The starting design is a 73-residue minibinder whose two helices and adjoining loops lie against strands and loops of its target, a DUF3467 domain-containing protein. All structures and binding effects here are computed, not measured.

Target: MSDDHLPRRFQIDLPADRAQGVFADFARVWHTPNVFVIDYVALTQPPSTVEDADGSRAVAVPGQVVSRIRIPPEQVFELAKALTQQLEAWEQETGRKPPERPLFGHGHPGE

Starting binder: SADDLLSPEEFERELRRRLDFLRALFRQQASSPFPLDPELFRAVVRFQRNAIRDLIEEYRAAKALRAALAAAQ

This is the structural model for those sequences.
Amino acid sequence: MSDDHLPRRFQIDLPADRAQGVFADFARVWHTPNVFVIDYVALTQPPSTVEDADGSRAVAVPGQVVSRIRIPPEQVFELAKALTQQLEAWEQETGRKPPERPLFGHGHPGE
Amino acid sequence: SADDLLSPEEFERELRRRLDFLRALFRQQASSPFPLDPELFRAVVRFQRNAIRDLIEEYRAAKALRAALAAAQ
Repeated sequence: MSDDHLPRRFQIDLPADRAQGVFADFARVWHTPNVFVIDYVALTQPPSTVEDADGSRAVAVPGQVVSRIRIPPEQVFELAKALTQQLEAWEQETGRKPPERPLFGHGHPGE
Repeated sequence: SADDLLSPEEFERELRRRLDFLRALFRQQASSPFPLDPELFRAVVRFQRNAIRDLIEEYRAAKALRAALAAAQ
């Protein structure tokens, strides 16, 4: 008989030297064929308007990756599901909604 | 457990980071020849104000729960 249908009991430890977390302002997600990468970014300086060599203007957003996580591609579905479920629960509990136009996120020009 | 709660050290470090950011932002707007336009400036201020509010509320909740746990022992 296969063990594949047994229930999973996760035994996860949080070491004391890792109990303090790290704050970030937003995340960037990218991948290679073999791994997904999540970069958690903290802003280091205020945004500023800059002019490129061709005269075009942009908003520079200085930031530092404070944590880089690599996960297997097959686990991305589980992460996305967990984030969606937690966000839905939080919206119901608090009555808050994400901003219609996030200040720092995917889909902005120059991404 | 209490280890899941926001610590005083984490709170103080993060609050300082956000306040320093705001000081730098206001200094930049006052002295830069190329300040952010008003709409973007307000959006960045609002982002930081909201983050500071949420941080303070999280820390207040953490303090209250620590006190409740200590009283129960």

Helix 1 runs from target Q20 and F23, past target D25, to target P46 and P47. Helix 2 reaches target V59, R96, L103 and F104. Residues belong to the binder unless marked as the target's, and each step is compared with the reference, the best design so far.

## Step 1: L25P

L25, in helix 1, rests on target P46. Would ordering L25P give us a better binder? No, a far worse one is predicted, with no reliable bound pose. Proline lacks a backbone NH and probably disrupts the helix.

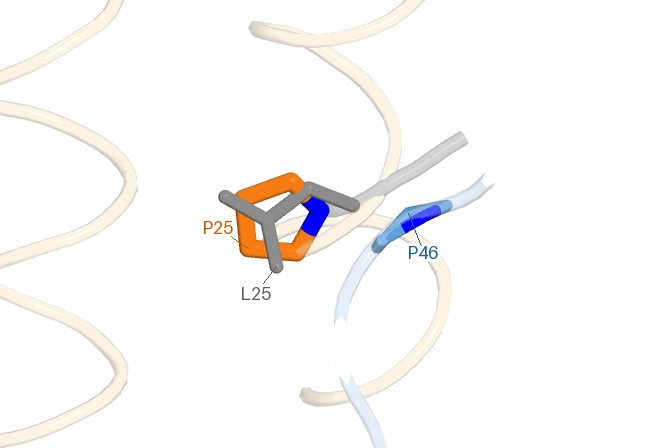
L25P overlaid on the reference pose near target P46, with the old side chain gray, the new orange and the target's residues blue. Here and below, any dashes link polar atoms that lie close in one sampled model; only those that persist from model to model count as bonds in the text.

## Step 2: E14L and F47Q

E14 in helix 1 touches target F23; F47 in helix 2 meets target D25, L103 and F104. Does E14L with F47Q strengthen or weaken the complex? It is predicted to weaken it, leaving the pose uncertain. Losing the aromatic ring may matter, but either mutation could be responsible.

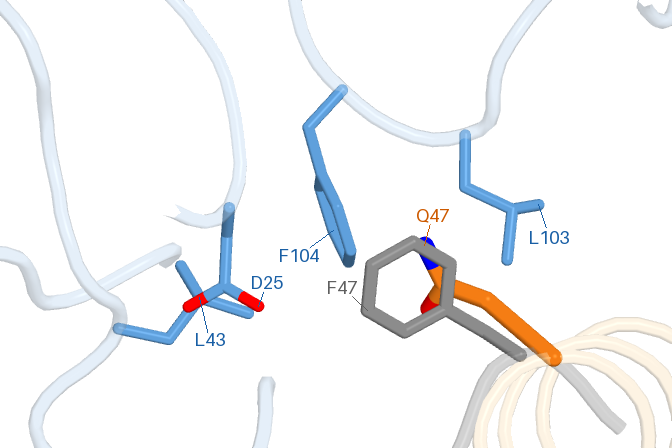
F47Q with target D25, L43, L103 and F104.

## Step 3: R18L and F21M

In helix 1, R18 forms a salt bridge with target D25, and F21 covers target L43, Q45 and P46. Which binds more tightly, the R18L/F21M variant or the reference? Neither; they are predicted to be equivalent. The bridge disappears, while M21 keeps the ring's partners and adds target T44. Contacts also shift elsewhere, so gains may offset losses.

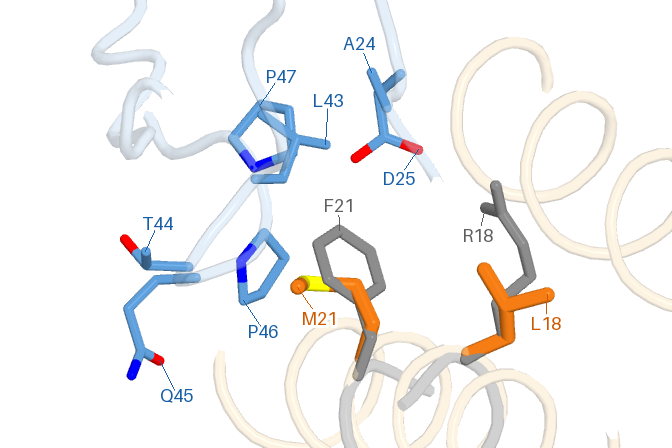
R18L and F21M with target D25 and L43 through P47.

## Step 4: L36Y

L36, in the loop between the helices, lies against target P47 and S48. Is L36Y good or bad for binding? Bad, in the prediction, and no dependable pose emerges. Tyrosine may be too bulky here.

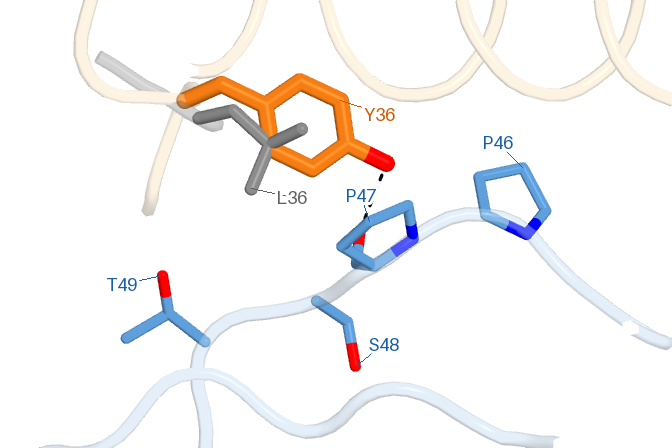
L36Y with target P46 through T49.

## Step 5: R13T

R13 in helix 1 hydrogen-bonds to target Q20. Would R13T give us a better binder? No, an equivalent one is expected. T13 makes no lasting contact, and S7 also loses its bond to target Q20, suggesting that both bonds are dispensable.

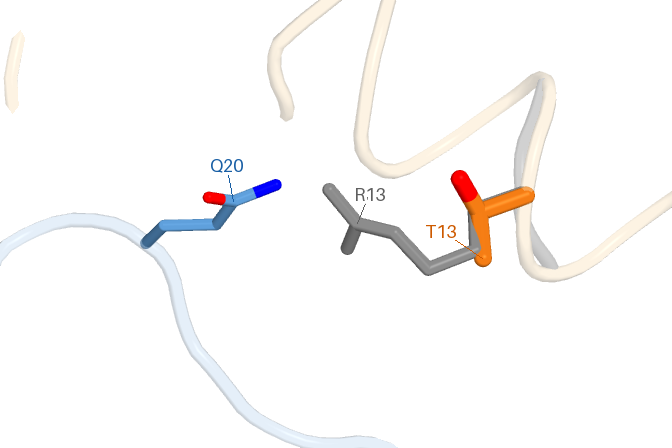
R13T with target Q20.

## Step 6: F47Q and D54G

F47 sits against target D25, L103 and F104, while D54, further along helix 2, pairs with target R96. Do F47Q and D54G strengthen or weaken the complex? The modelled complex weakens and cannot be placed reliably. A second setback involving F47Q casts suspicion on it, though glycine also removes a salt bridge and may loosen the helix.

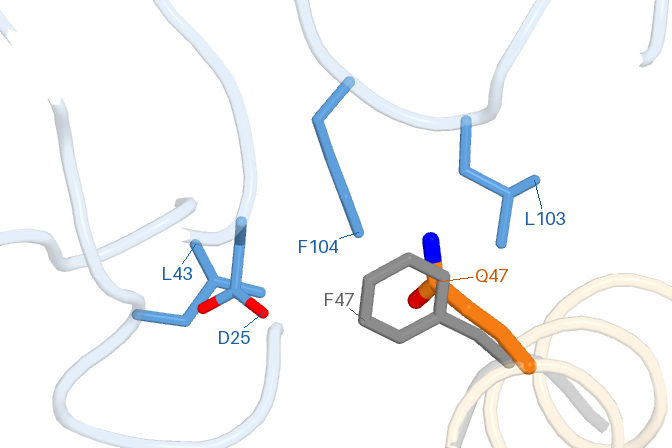
F47Q beside target D25, L43, L103 and F104.

## Step 7: R17W and Q28Y

In helix 1, R17 pairs with target D25 and hydrogen-bonds to the target's L43 backbone; Q28 bonds to the target's P47 backbone. Which binds more tightly, R17W/Q28Y or the reference? The reference, by a large predicted margin. The variant has no trustworthy pose, perhaps because bulky rings cannot reproduce those polar links.

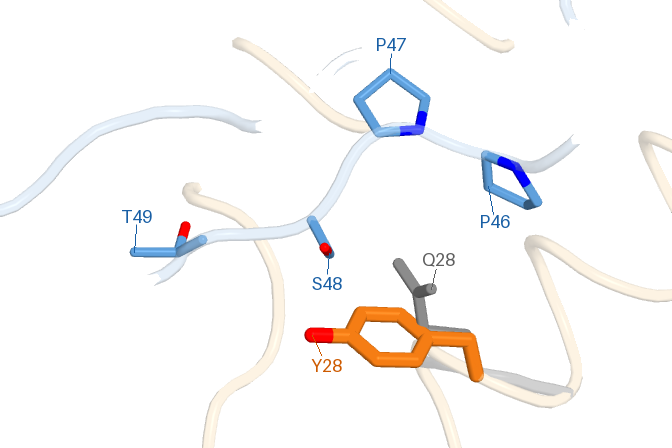
Q28Y overlaid on the reference pose near target P46 through T49.

## Step 8: F26H and L65R

Neither F26 in helix 1 nor L65 in helix 2 consistently touches the target. Is F26H with L65R good or bad for binding? Neither, as computed. The replacements make no regular contact either, which probably explains it.

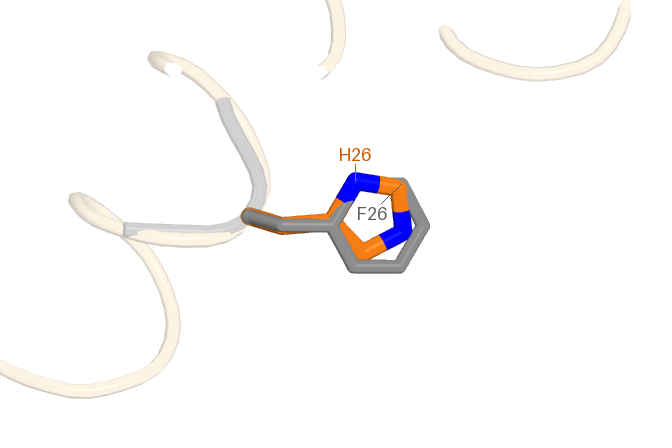
F26H, with no target residue close enough to draw.

## Step 9: F47Y

F47 contacts target D25, L103 and F104. Would ordering F47Y give us a better binder? Yes, a better one is predicted, and it becomes the reference. Y47 loses target L103 but stays against target D25 and F104, adding a hydrogen bond to the aspartate. A ring tipped with a hydroxyl seems to suit this partly greasy, partly charged patch.

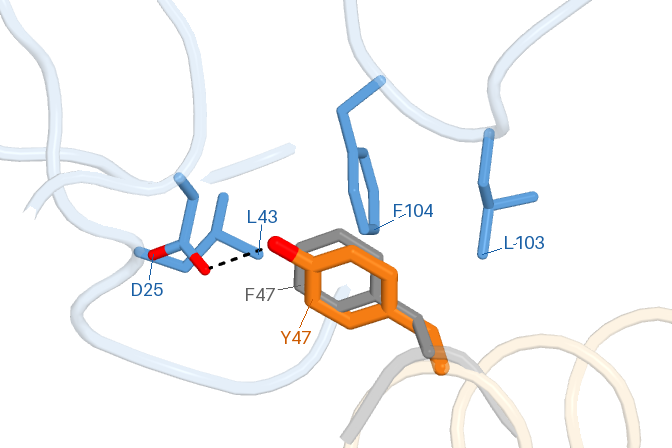
F47Y with target D25, L43, L103 and F104.

## Step 10: E10V

E10, early in helix 1, touches target Q20 and hydrogen-bonds to the target's G21 backbone. Does E10V strengthen or weaken the complex? It strengthens the modelled complex and is kept. V10 nestles against target Q20 and F23, while L5 and S7 gain backbone hydrogen bonds to target Q20. A nonpolar side chain probably suits the neighboring ring better than a charge does.

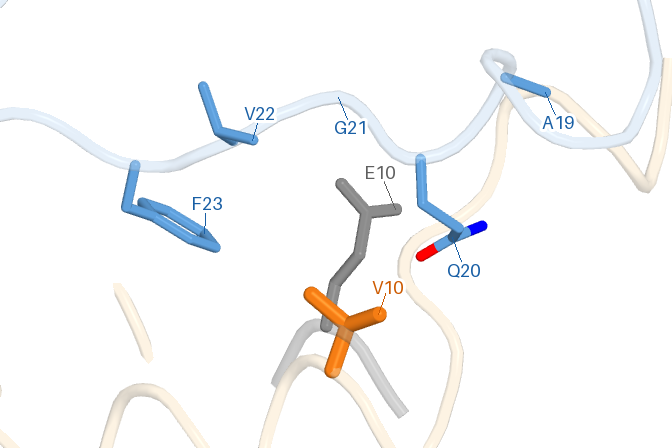
E10V with target A19 through F23.

## Step 11: D3E and L25H

D3, in the opening loop, grazes target A19 and Q20; L25 rests on target P46. Which binds more tightly, D3E/L25H or the reference? The variant is predicted to, so both mutations carry forward. Each keeps the same partners, and F34 gains contact with target R57. Histidine may sit well against proline, but the contacts do not settle the cause.

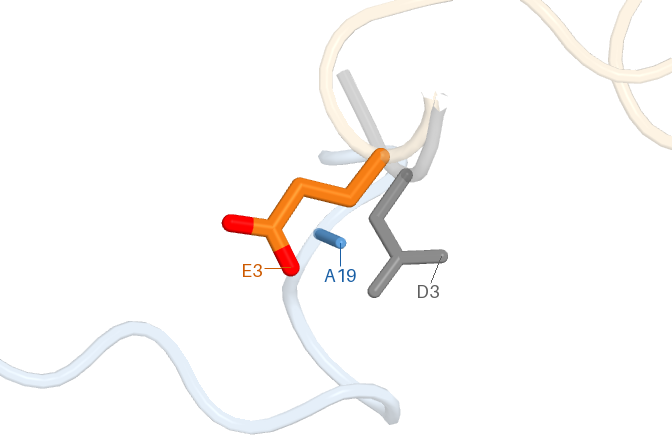
D3E with target A19.

## Step 12: E3D and V10L

E3 only brushes target A19 and Q20, while V10 meets target Q20 and F23. Is E3D with V10L good or bad for binding? Good, by prediction, and both are kept. The restored D3 settles against target A19, and L10 retains valine's partners. Leucine may fill the space better, although its contribution is not isolated.

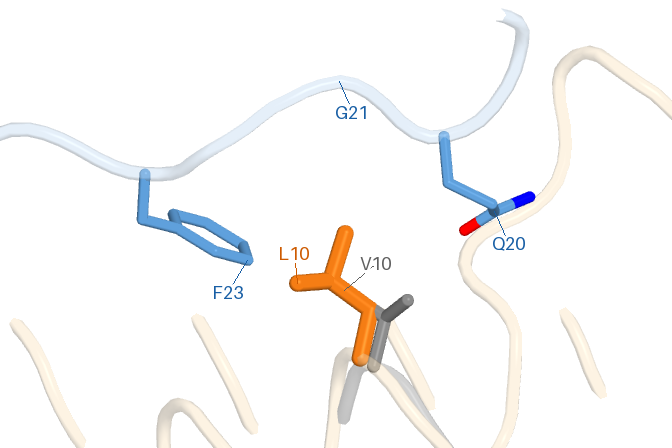
V10L with target Q20, G21 and F23.

## Step 13: L5F and R18K

L5, in the opening loop, makes a backbone hydrogen bond to target Q20; R18 pairs with target D25. Would L5F with R18K give us a better binder? No, a worse one is expected. F5 preserves the backbone bond, but K18 scarcely reaches target D25. The lost bridge may outweigh new contacts at F34 and L36, though its loss was tolerated alongside F21M.

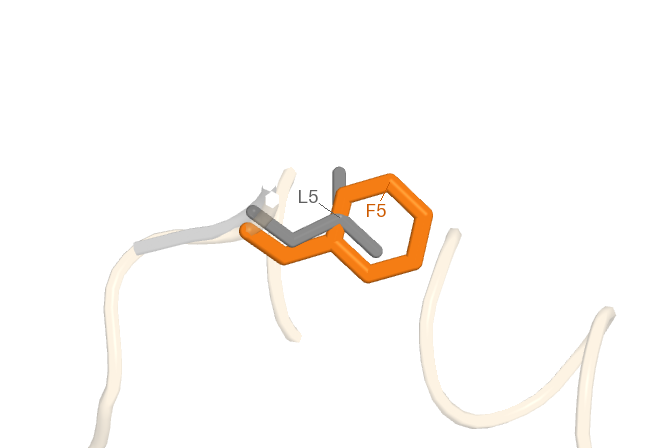
L5F, with no target residue near enough to show.

## Step 14: V44T and Y47Q

In helix 2, V44 touches target P47 and L103, while Y47 bonds to target D25 and leans on target F104. Do V44T and Y47Q strengthen or weaken the complex? They weaken it, as modelled. T44 loses target L103; Q47 touches target L103 and F104 but lacks the hydrogen bond. Either loss could contribute.

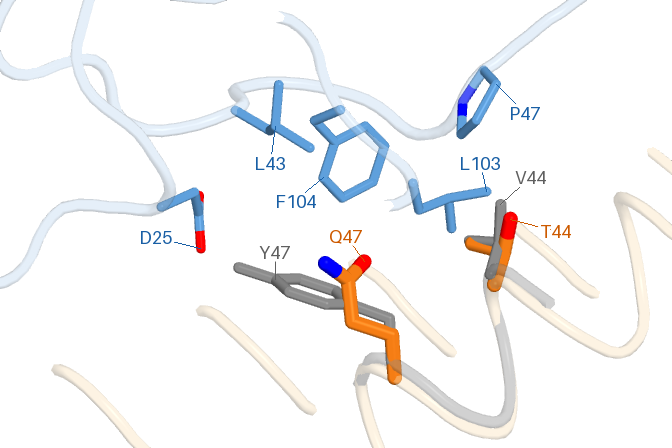
V44T and Y47Q with target D25, P47, L103 and F104.

## Step 15: Q28V

Q28 bonds to the target's P47 backbone and lies against target S48. Which binds more tightly, Q28V or the reference? The reference, according to the prediction. V28 merely skims target P46, so glutamine's reach and hydrogen-bonding amide probably matter.

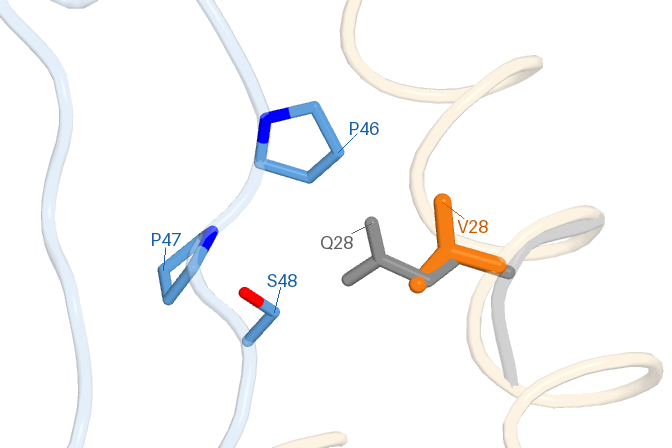
Q28V with target P46, P47 and S48.

## Step 16: L40A and R53K

In helix 2, L40 contacts target V59, and R53 sits near the similarly charged target R96. Is L40A with R53K good or bad for binding? Bad, as computed. Neither replacement holds a contact, and L36 loses target S48, though F34 gains a backbone bond to target T49. Lost hydrophobic packing plausibly outweighs any relief of repulsion.

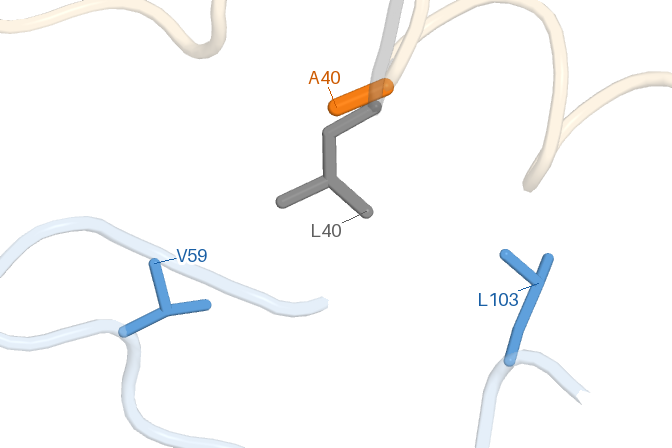
L40A with target V59 and L103.

## Step 17: R18K and F34E

R18 pairs with target D25, and F34, in the connecting loop, lies on target T49 and R57. Would ordering R18K with F34E give us a better binder? No, a worse one is predicted. E34 forms a salt bridge with target R57 but leaves target T49, and K18 again hardly reaches target D25. The new bridge apparently cannot cover the losses.

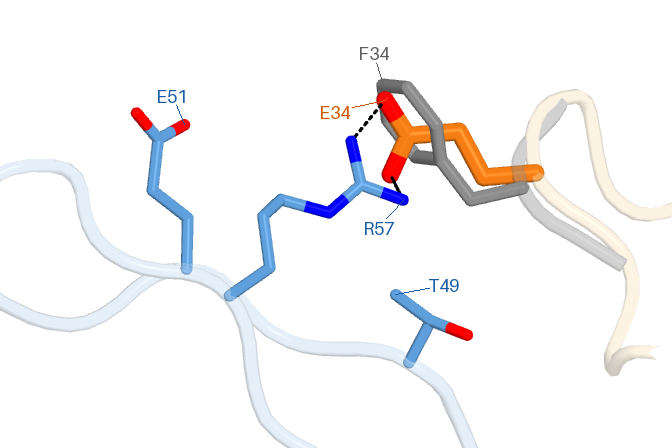
F34E with target T49, E51 and R57.

## What this target wants

The best design comes from step 12. It carries E10L, L25H and F47Y and is predicted to bind far better than the start.

Final binder: SADDLLSPELFERELRRRLDFLRAHFRQQASSPFPLDPELFRAVVRYQRNAIRDLIEEYRAAKALRAALAAAQ

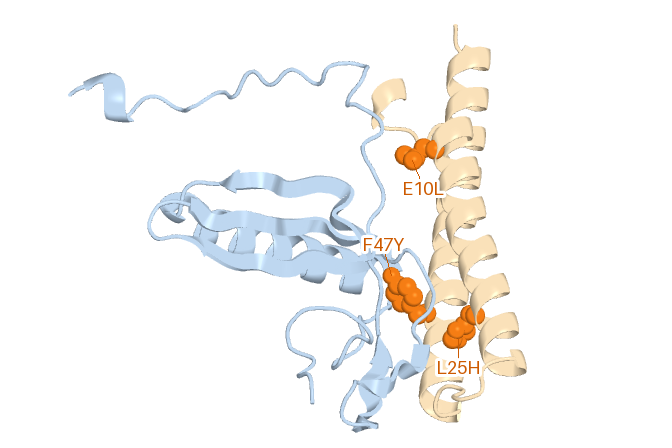
The final complex, with the target pale blue, the binder pale orange and side chains that differ from the start as orange spheres.

The predictions favor tyrosine at position 47, joining target D25 and F104; a nonpolar residue at 10, against target Q20 and F23; and glutamine at 28, reaching the target's P47 backbone. Single mutations support each choice, as they do keeping leucine at 36. Paired mutations more tentatively favor arginines at 17 and 18 beside target D25, histidine at 25 on target P46, and hydrophobic side chains at 34, 40 and 44.

The predictions argue against proline at 25, valine at 28 and tyrosine at 36. Glutamine at 47 and lysine at 18 also look unwise, although each appears only alongside another mutation.